# An antibody Fv against an archaeal hydrogenase maturation protease

Target, the hydrogenase maturation protease: MRIGIIGPGKLKKKEEIKKVAEILSKLDVEIVMTPDKKSTSEFFAKEYLEFGGQKVFIVVPLEDKEFGYSWVNLELGENINCISWRNQPERLNEECDVLISLGYSVGGLIEIGYSKWFKKKPVYILEEFVDSKLPEELEESLDLIYLKIDDLEDRLKDEK

Starting Fv, with VH and VL each numbered sequentially: VH: QVQLEQSGAEVKKPGSSVKVSCKASGPTGKYYQISWVRQAPGQGLEWMGRISPSSGYTNYAQKFQGRVTFTADKSTATSYMELRSLKSEDTAVYYCARSDAILSPLTFAVWGLGTTVTVSS VL: DIVMTQSPLSLPVIPGEPASISCRSSQSLVRSGGTTYLDWYLQKPGQSPQLLIYLASNRFSGVPDRFSGSGSGTDFTLTISRVEAEDVGVYYCLQSLQSESPTFGGGTKLEIK

Co-folded model of the target and the binder:
């Protein structure tokens, strides 16, 4: 199973991120993400690898001439070229079976929204990282799963 | 491009300790791991464990747990392996090897030349 | 720990002919995402090991295309399409599926007749 990790640009809740990284590092899973330098995603990837995590794939637009990609930490995994930033949310969803949100951001909401077009893939929103649920109206179009970090391992084993 | 330079050969008595160094030179990133792998005379390769120099995190093979210590000095780009309570069966060539997450965290793309440690009375 | 078994132990070959080296693991090396955690190394006489193939089938930079890796699950093969004199040495497979206990195979010595 490949898990797409999404999170905000600001680094917060380091201890909670470490818990998620340790859990996922011991499961039969691989990680797909875009780890911006100094972000929640970058810290997660570093901790995941330090705990013995096997594989990180980096969705990054290696051909993007509009913005570039200098803020992505390419040292943390194998690149998957998504061509442009406009394609990044689609390619992330294409490469993973499940999304896990480590907090909300505009980019993260775009990635969550794209899950509708990938058979409404499960989107795990970890309650320790958010102040509130997304609007209830979205539950008809998305498969949103709110849970505590401590329940994550058991829930992922049911996804198989 | 990246090269790993190891310290010289050592002759040790049983019960003593040895500390082998591994200095990285050339263009290096920040997120790599150094593994230690040994090879007894006429035998195969045996992984001893790894260190992440950026964090100091270590992982030791069960066989060596309690007898080996890895350290790293980021300012000199040098990693160290110390093996204690040496026995004659610890006679081997000790290699350091570098891996980067770009390929795989335990894919050893760069190797040192090895350090021969001889344990004899 | 995952046991890695290599065969043959010794392989005498004639330059210009093909060679195949087998590696078998005691359990599958494939994670559910499809990645296979099996690498191949060559140790030439008097030298340190060098990476040939990573993650079952990817040639490392600078490795001649006469080397290829194949296999699935528990059975893996390193193939040399045309053996050259410089290919002499001991070939090792490595599993890295268990990041806390990676293990090497016992080695296959390739010799020129």
């Amino acid at each position: 199973m490949r898990i797409g990790i999404i999170g905000p640009g600001k680094l917060k809740k380091k201890e909670e991120i470490k818990k998620v990284a340790e859990i996922l590092s011991k499961l039969d899973v691989e990680i797909v993400m875009t780890p911006d330098k100094k972000s929640t995603s970058e810290f997660f990837a570093k901790e995941y690898l330090e705990f013995g995590g096997q594989k990180v794939f980096i969705v990054v637009p290696l051909e993007d001439k509009e913005f570039g990609y200098s803020w992505v930490n390419l040292e943390l995994g194998e690149n998957i070229n998504c061509i442009s930033w406009r394609n990044q949310p689609e390619r992330l969803n294409e490469e993973c079976d499940v999304l896990i949100s480590l907090g909300y951001s505009v980019g993260g909401l775009i990635e969550i929204g794209y899950s509708k077009w990938f058979k409404k893939k499960p989107v795990y929103i970890l309650e320790e990282f958010v102040d509130s649920k997304l609007p209830e109206e979205l539950e008809e179009s998305l498969d949103l799963i709110y849970l505590k970090i401590d329940d994550l391992e058991d829930r992922l084993k049911d996804e198989k | 491009q990246v090269q790993l330079e190891q310290s010289g050969a050592e002759v040790k008595k049983p019960g003593s300790s040895v500390k082998v160094s591994c200095k990285a030179s050339g263009p290096t990133g920040k997120y790599y791991q150094i593994s230690w792998v040994r090879q007894a005379p006429g035998q195969g390769l045996e992984w001893m464990g790894r260190i992440s120099p950026s964090s100091g995190y270590t992982n030791y093979a069960q066989k060596f747990q309690g007898r080996v210590t890895f350290t790293a000095d980021k300012s000199t780009a040098t990693s160290y392996m110390e093996l204690r309570s040496l026995k004659s069966e610890d006679t081997a060539v000790y290699y350091c090897a570098r891996s980067d997450a770009i390929l795989s965290p335990l894919t050893f793309a760069v190797w040192g030349l090895g350090t021969t440690v001889t344990v004899s009375s | 720990d995952i046991v890695m078994t290599q065969s043959p132990l010794s392989l005498p070959v004639i330059p210009g002919e093909p060679a195949s080296i087998s590696c078998r693991s005691s359990q599958s090396l494939v994670r559910s995402g499809g990645t296979t955690y099996l690498d191949w190394y060559l140790q030439k006489p008097g030298q340190s090991p060098q990476l040939l193939i990573y993650l079952a089938s990817n040639r490392f930079s600078g490795v001649p295309d006469r080397f290829s890796g194949s296999g699935s699950g528990t059975d893996f093969t390193l193939t040399i399409s045309r053996v050259e004199a410089e290919d002499v040495g001991v070939y090792y497979c490595l599993q890295s599926l268990q990041s806390e206990s990676p293990t090497f195979g016992g080695g296959t010595k390739l010799e020129i007749k």

All structures and binding effects described here were computed, and none was measured.

## Contacts around target Glu50, Asp28 and Glu30

The first variant was VH S52W + VL R31F. VH Ser52 had hydrogen-bonded to target Glu50, while VL Arg31 lay against target Asp28 and Glu30, forming a salt bridge with Asp28. The modelled interaction got weaker. No reliable pose emerged, perhaps because aromatic rings suited these acidic sites poorly.

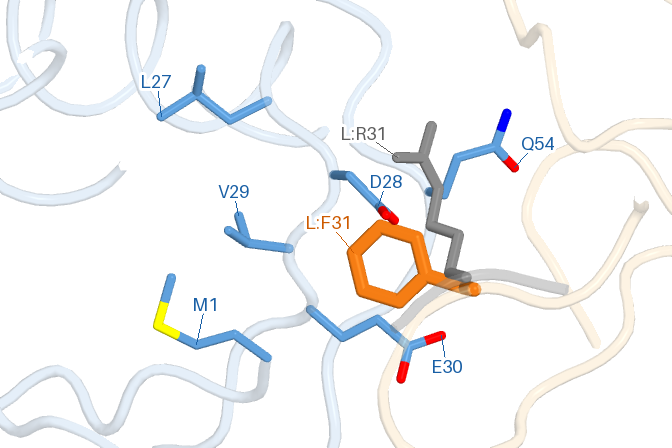
VL R31F laid onto the earlier pose near target Asp28 and Glu30, with the old side chain gray, the new one orange and target residues blue. The close-ups each come from a single predicted structure, whose polar contacts are dashed; only those that persist from model to model count as bonds in the text.

VH I102G + VL S32N replaced an isoleucine resting on target Glu75 and a serine bonded to the backbone of target Met1 and Asp28. By the model, this variant was less likely to bind. Its placement was uncertain, leaving the cause unresolved.

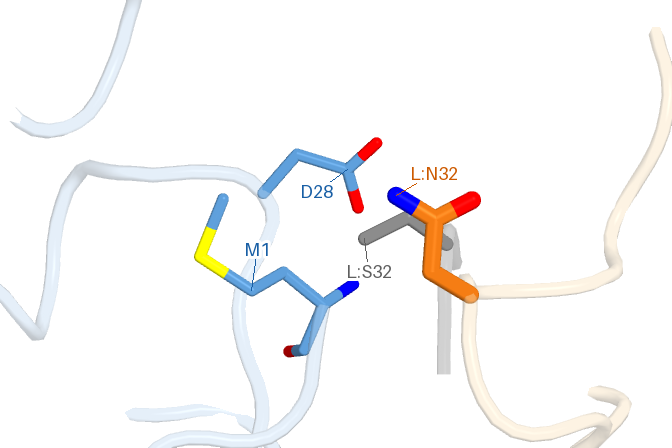
VL S32N beside target Met1 and Asp28.

VH Y57F + VL Y37M changed two tyrosines: VH Tyr57 touched target Glu50, and VL Tyr37 hydrogen-bonded to target Glu30 and leaned on Gln54. The pair weakened the modelled interaction. The Fv found no dependable position, and either lost hydroxyl could have mattered.

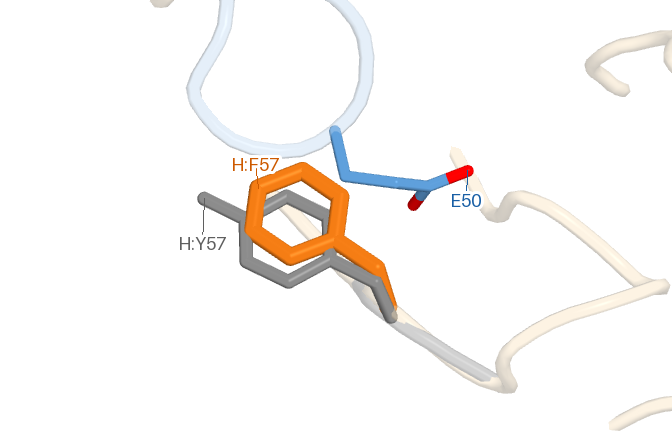
VH Y57F laid onto the earlier pose beside target Glu50.

VL R31K exchanged the arginine at target Asp28 and Glu30 for another cation. This variant was far more likely to bind, by the model, and became the current lead. Lysine touched both acids without the salt bridge, while VL Ser32 gained a backbone hydrogen bond to target Met1 and VL Ser99 reached target Gln54. The slimmer side chain may have let the loops settle closer.

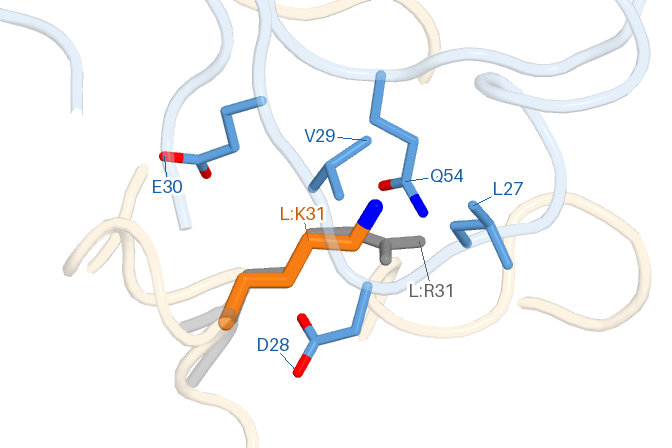
VL R31K near target Asp28, Glu30 and Gln54.

## The loops around target Lys46, Glu75 and Gln54

In VH Y31Q + VL S99Y, the original VH tyrosine had hydrogen-bonded to target Lys46 and covered Leu76. The VL serine had bonded to the backbone of target Gly52 and touched Gln54. The modelled interaction became much weaker. With no trustworthy pose, both the lost VH ring and the added VL bulk remained suspects.

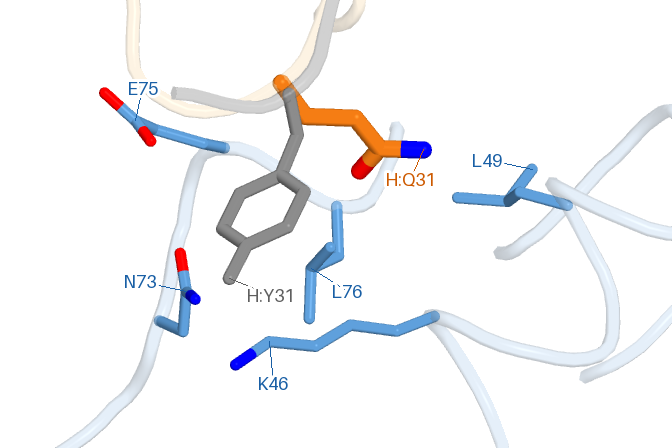
VH Y31Q laid onto the earlier pose near target Lys46, Glu75 and Leu76.

VH I102S + L103V shortened the isoleucine on target Glu75 and a leucine whose backbone bonded to target Lys55. The predicted chance of binding hardly moved, and the lead stayed. VH Ser102 only grazed the target, while VH Val103 kept the backbone bond, suggesting that neither original side chain was essential.

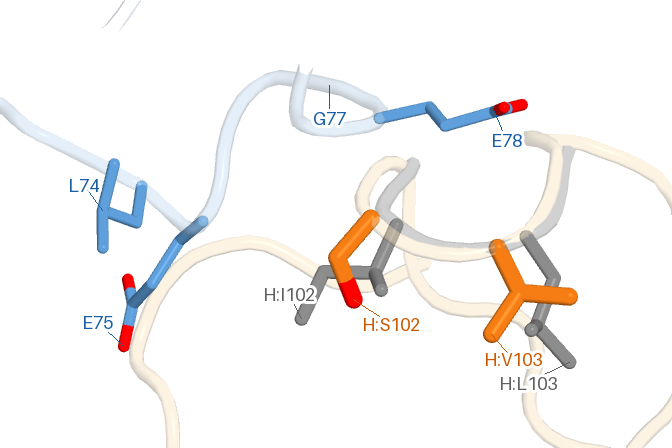
VH I102S + L103V near target Leu74, Glu75, Gly77 and Glu78.

VH S55G removed a serine hydrogen-bonded to target Glu50. The model rated the variant less likely to bind. Glycine made no lasting contact, and although VH Ser54 picked up Glu50, VL Ser32 and Ser99 lost bonds to target Asp28 and Gly52. The hydroxyl probably helped hold the whole Fv in register.

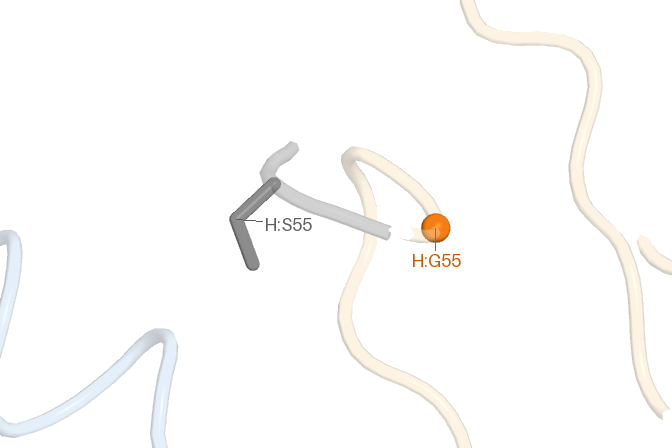
VH S55G with the old binder laid onto the new pose and no target residue close enough to draw.

VL Y37L tested the tyrosine at target Glu30 and Gln54 on its own. The modelled interaction weakened sharply. No convincing pose remained, plausibly because leucine, like the earlier methionine, offered the carboxylate no hydrogen bond.

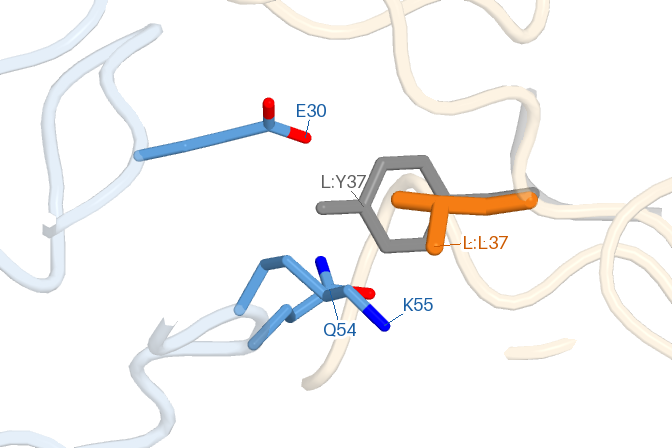
VL Y37L laid onto the earlier pose near target Glu30, Gln54 and Lys55.

VL S99M replaced the serine bonded to the backbone of target Gly52. Binding became less likely, by the model. Methionine still touched target Gly52 and Gln54 but lost that bond, and VL Lys31 shifted from target Glu30 to Gln54. A small hydroxyl seemed to fit this exposed backbone better.

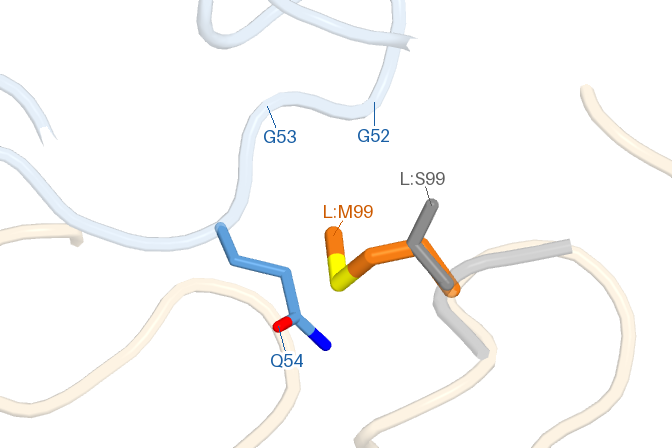
VL S99M beside target Gly52, Gly53 and Gln54.

VH P105S + L106Y changed a proline resting on target Gln54 and a leucine with no stable contact. The modelled interaction got stronger, making this the current lead. VH Ser105 hydrogen-bonded to the backbone of target Gly53 and Gln54, and VH Tyr106 settled against Gln54. VH Ser104 and Arg50 also gained bonds to the target backbone. Replacing proline freed an amide and added a hydroxyl, which may have helped, though the substitutions were never separated.

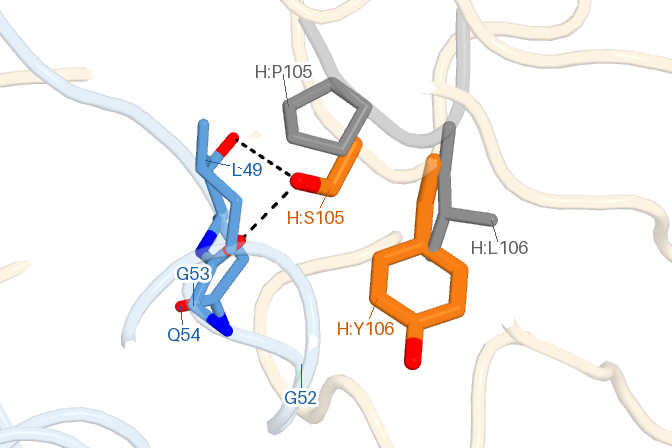
VH P105S + L106Y near target Leu49, Gly52, Gly53 and Gln54.

## The flanks at target Arg2 and Glu75

VH I102T + VL G33K altered the isoleucine on target Glu75 and a glycine whose backbone bonded to target Arg2. By the model, the variant was more likely to bind, and it took over as the current lead. Threonine kept the Glu75 contact. The lysine ran along target Arg2, Glu95 and Cys96, bonded to the Glu94 backbone and formed a salt bridge with Asp97, apparently reaching an acidic patch that glycine could not.

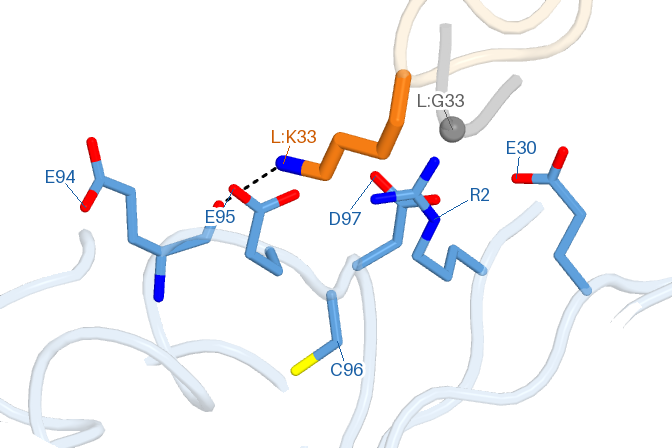
VL G33K near target Arg2, Glu94, Glu95, Cys96 and Asp97, with the old binder laid onto the new pose.

VH Y31G removed the ring that lay across target Lys46, Glu75 and Leu76 and hydrogen-bonded to Lys46. The result was a far weaker modelled interaction. Glycine held nothing steadily, and VH Ser55 and Tyr57 lost contacts with target Glu50, so the tyrosine probably braced the neighbouring loop too.

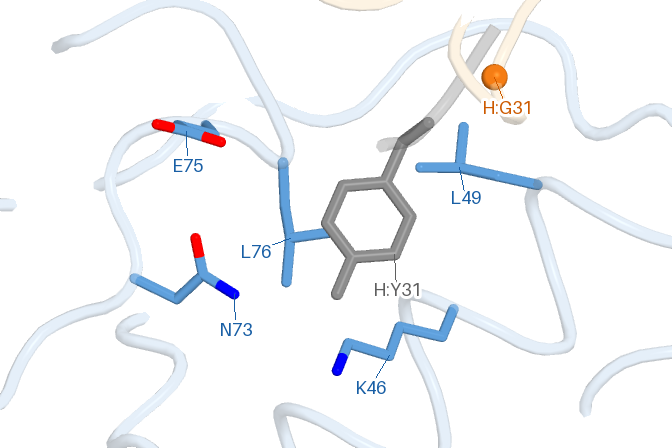
VH Y31G near target Lys46, Glu75 and Leu76.

VH T102I restored isoleucine in place of the threonine touching target Glu75. The modelled interaction was essentially unchanged, and threonine was retained. Isoleucine merely brushed the surface, which pointed to VL G33K as the source of the earlier gain.

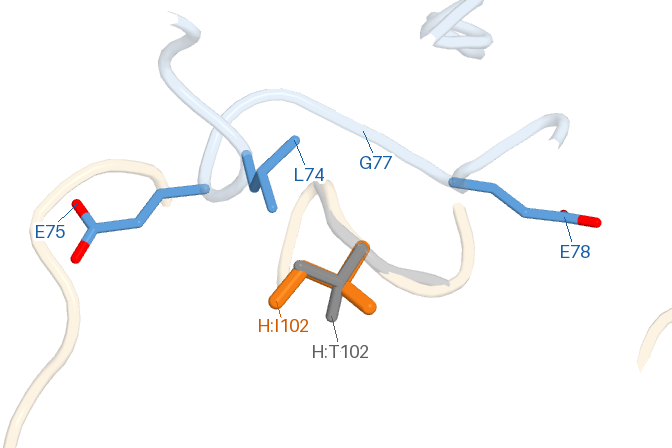
VH T102I near target Leu74, Glu75, Gly77 and Glu78.

## Around target Lys26, Phe51 and Glu30

VH Y57S + VL E100Y replaced a tyrosine lying on target Glu50 and Phe51 and a glutamate salt-bridged to target Lys26. The model judged binding more likely, and this became the current lead. VH Ser57 bonded to the Glu50 backbone. VL Tyr100 covered target Lys26 and Gly52 and hydrogen-bonded to Ser25 and the Phe51 backbone. These contacts may have outweighed the salt bridge, although neither substitution was tested alone.

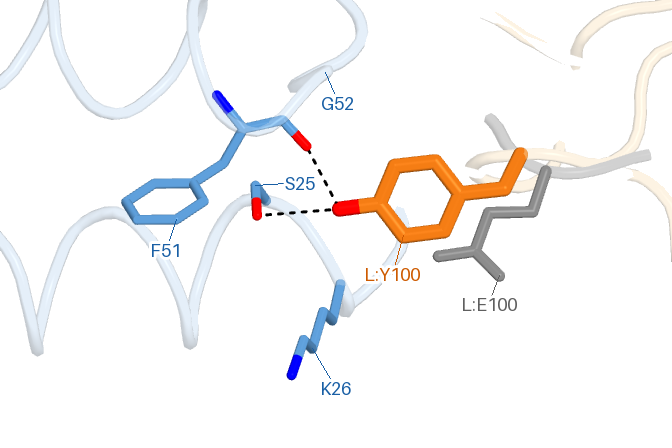
VL E100Y among target Ser25, Lys26, Phe51 and Gly52.

VL S32R + Y37R put arginines in place of a serine now bonded to target Asp97 and a tyrosine contacting target Glu30 and Lys55. The modelled interaction got weaker. Salt bridges formed with both Asp97 and Glu30, but VL Lys31 lost its contacts with target Asp28 and Glu30. The extra cations may have crowded a loop already carrying two lysines.

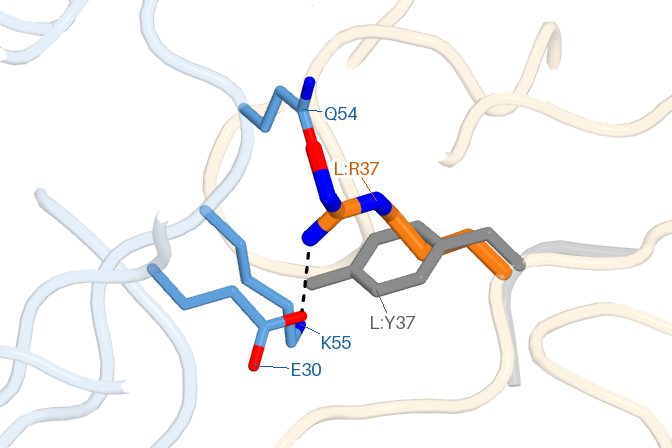
VL Y37R near target Glu30, Gln54 and Lys55.

VH S52N + VL Y100W enlarged the serine bonded to the target Glu50 backbone and the tyrosine between target Ser25 and Phe51. This variant was less likely to bind, by the model. Asparagine touched Glu50 without bonding, and VH Ser54 and Ser55 lost their bonds to it. Tryptophan kept target Lys26 and Phe51 but lost Ser25 and Gly52. Either disruption could explain the decline.

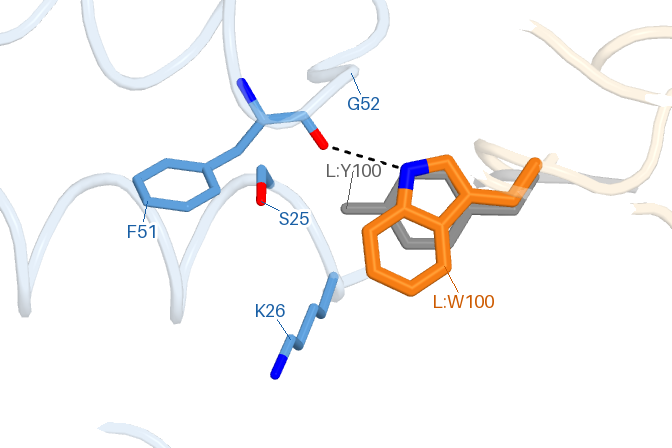
VL Y100W among target Ser25, Lys26, Phe51 and Gly52.

## The overall interface

The best design carried VH Y57S + I102T + P105S + L106Y and VL R31K + G33K + E100Y. By the model, it was far more likely to bind than the starting Fv, and its interface was confidently predicted.

Final Fv: VH: QVQLEQSGAEVKKPGSSVKVSCKASGPTGKYYQISWVRQAPGQGLEWMGRISPSSGSTNYAQKFQGRVTFTADKSTATSYMELRSLKSEDTAVYYCARSDATLSSYTFAVWGLGTTVTVSS VL: DIVMTQSPLSLPVIPGEPASISCRSSQSLVKSKGTTYLDWYLQKPGQSPQLLIYLASNRFSGVPDRFSGSGSGTDFTLTISRVEAEDVGVYYCLQSLQSYSPTFGGGTKLEIK

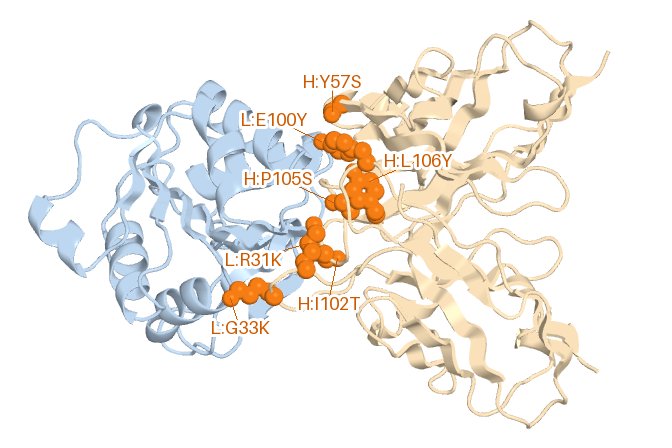
The final complex, with the target pale blue, the binder pale orange and side chains that differ from the start as orange spheres.

The predictions favored tyrosines at VH 31, across target Lys46, Glu75 and Leu76, and at VL 37, bonded to target Glu30. They favored lysine at VL 31 beside target Asp28 and Glu30, and at VL 33 reaching target Asp97. Small hydroxyls suited VH 55 at target Glu50 and VL 99, which ended up near target Lys26 and Asp28.

With evidence only from paired substitutions, the predictions also favored serines at VH 52 and 57 around target Glu50, VH Ser105 and Tyr106 along target Gly52 to Gln54, and VL Tyr100 over target Lys26. VH 102 tolerated isoleucine, threonine or serine. The model argued against removing either anchoring tyrosine, enlarging the interface serines, or adding arginines merely to gain salt bridges.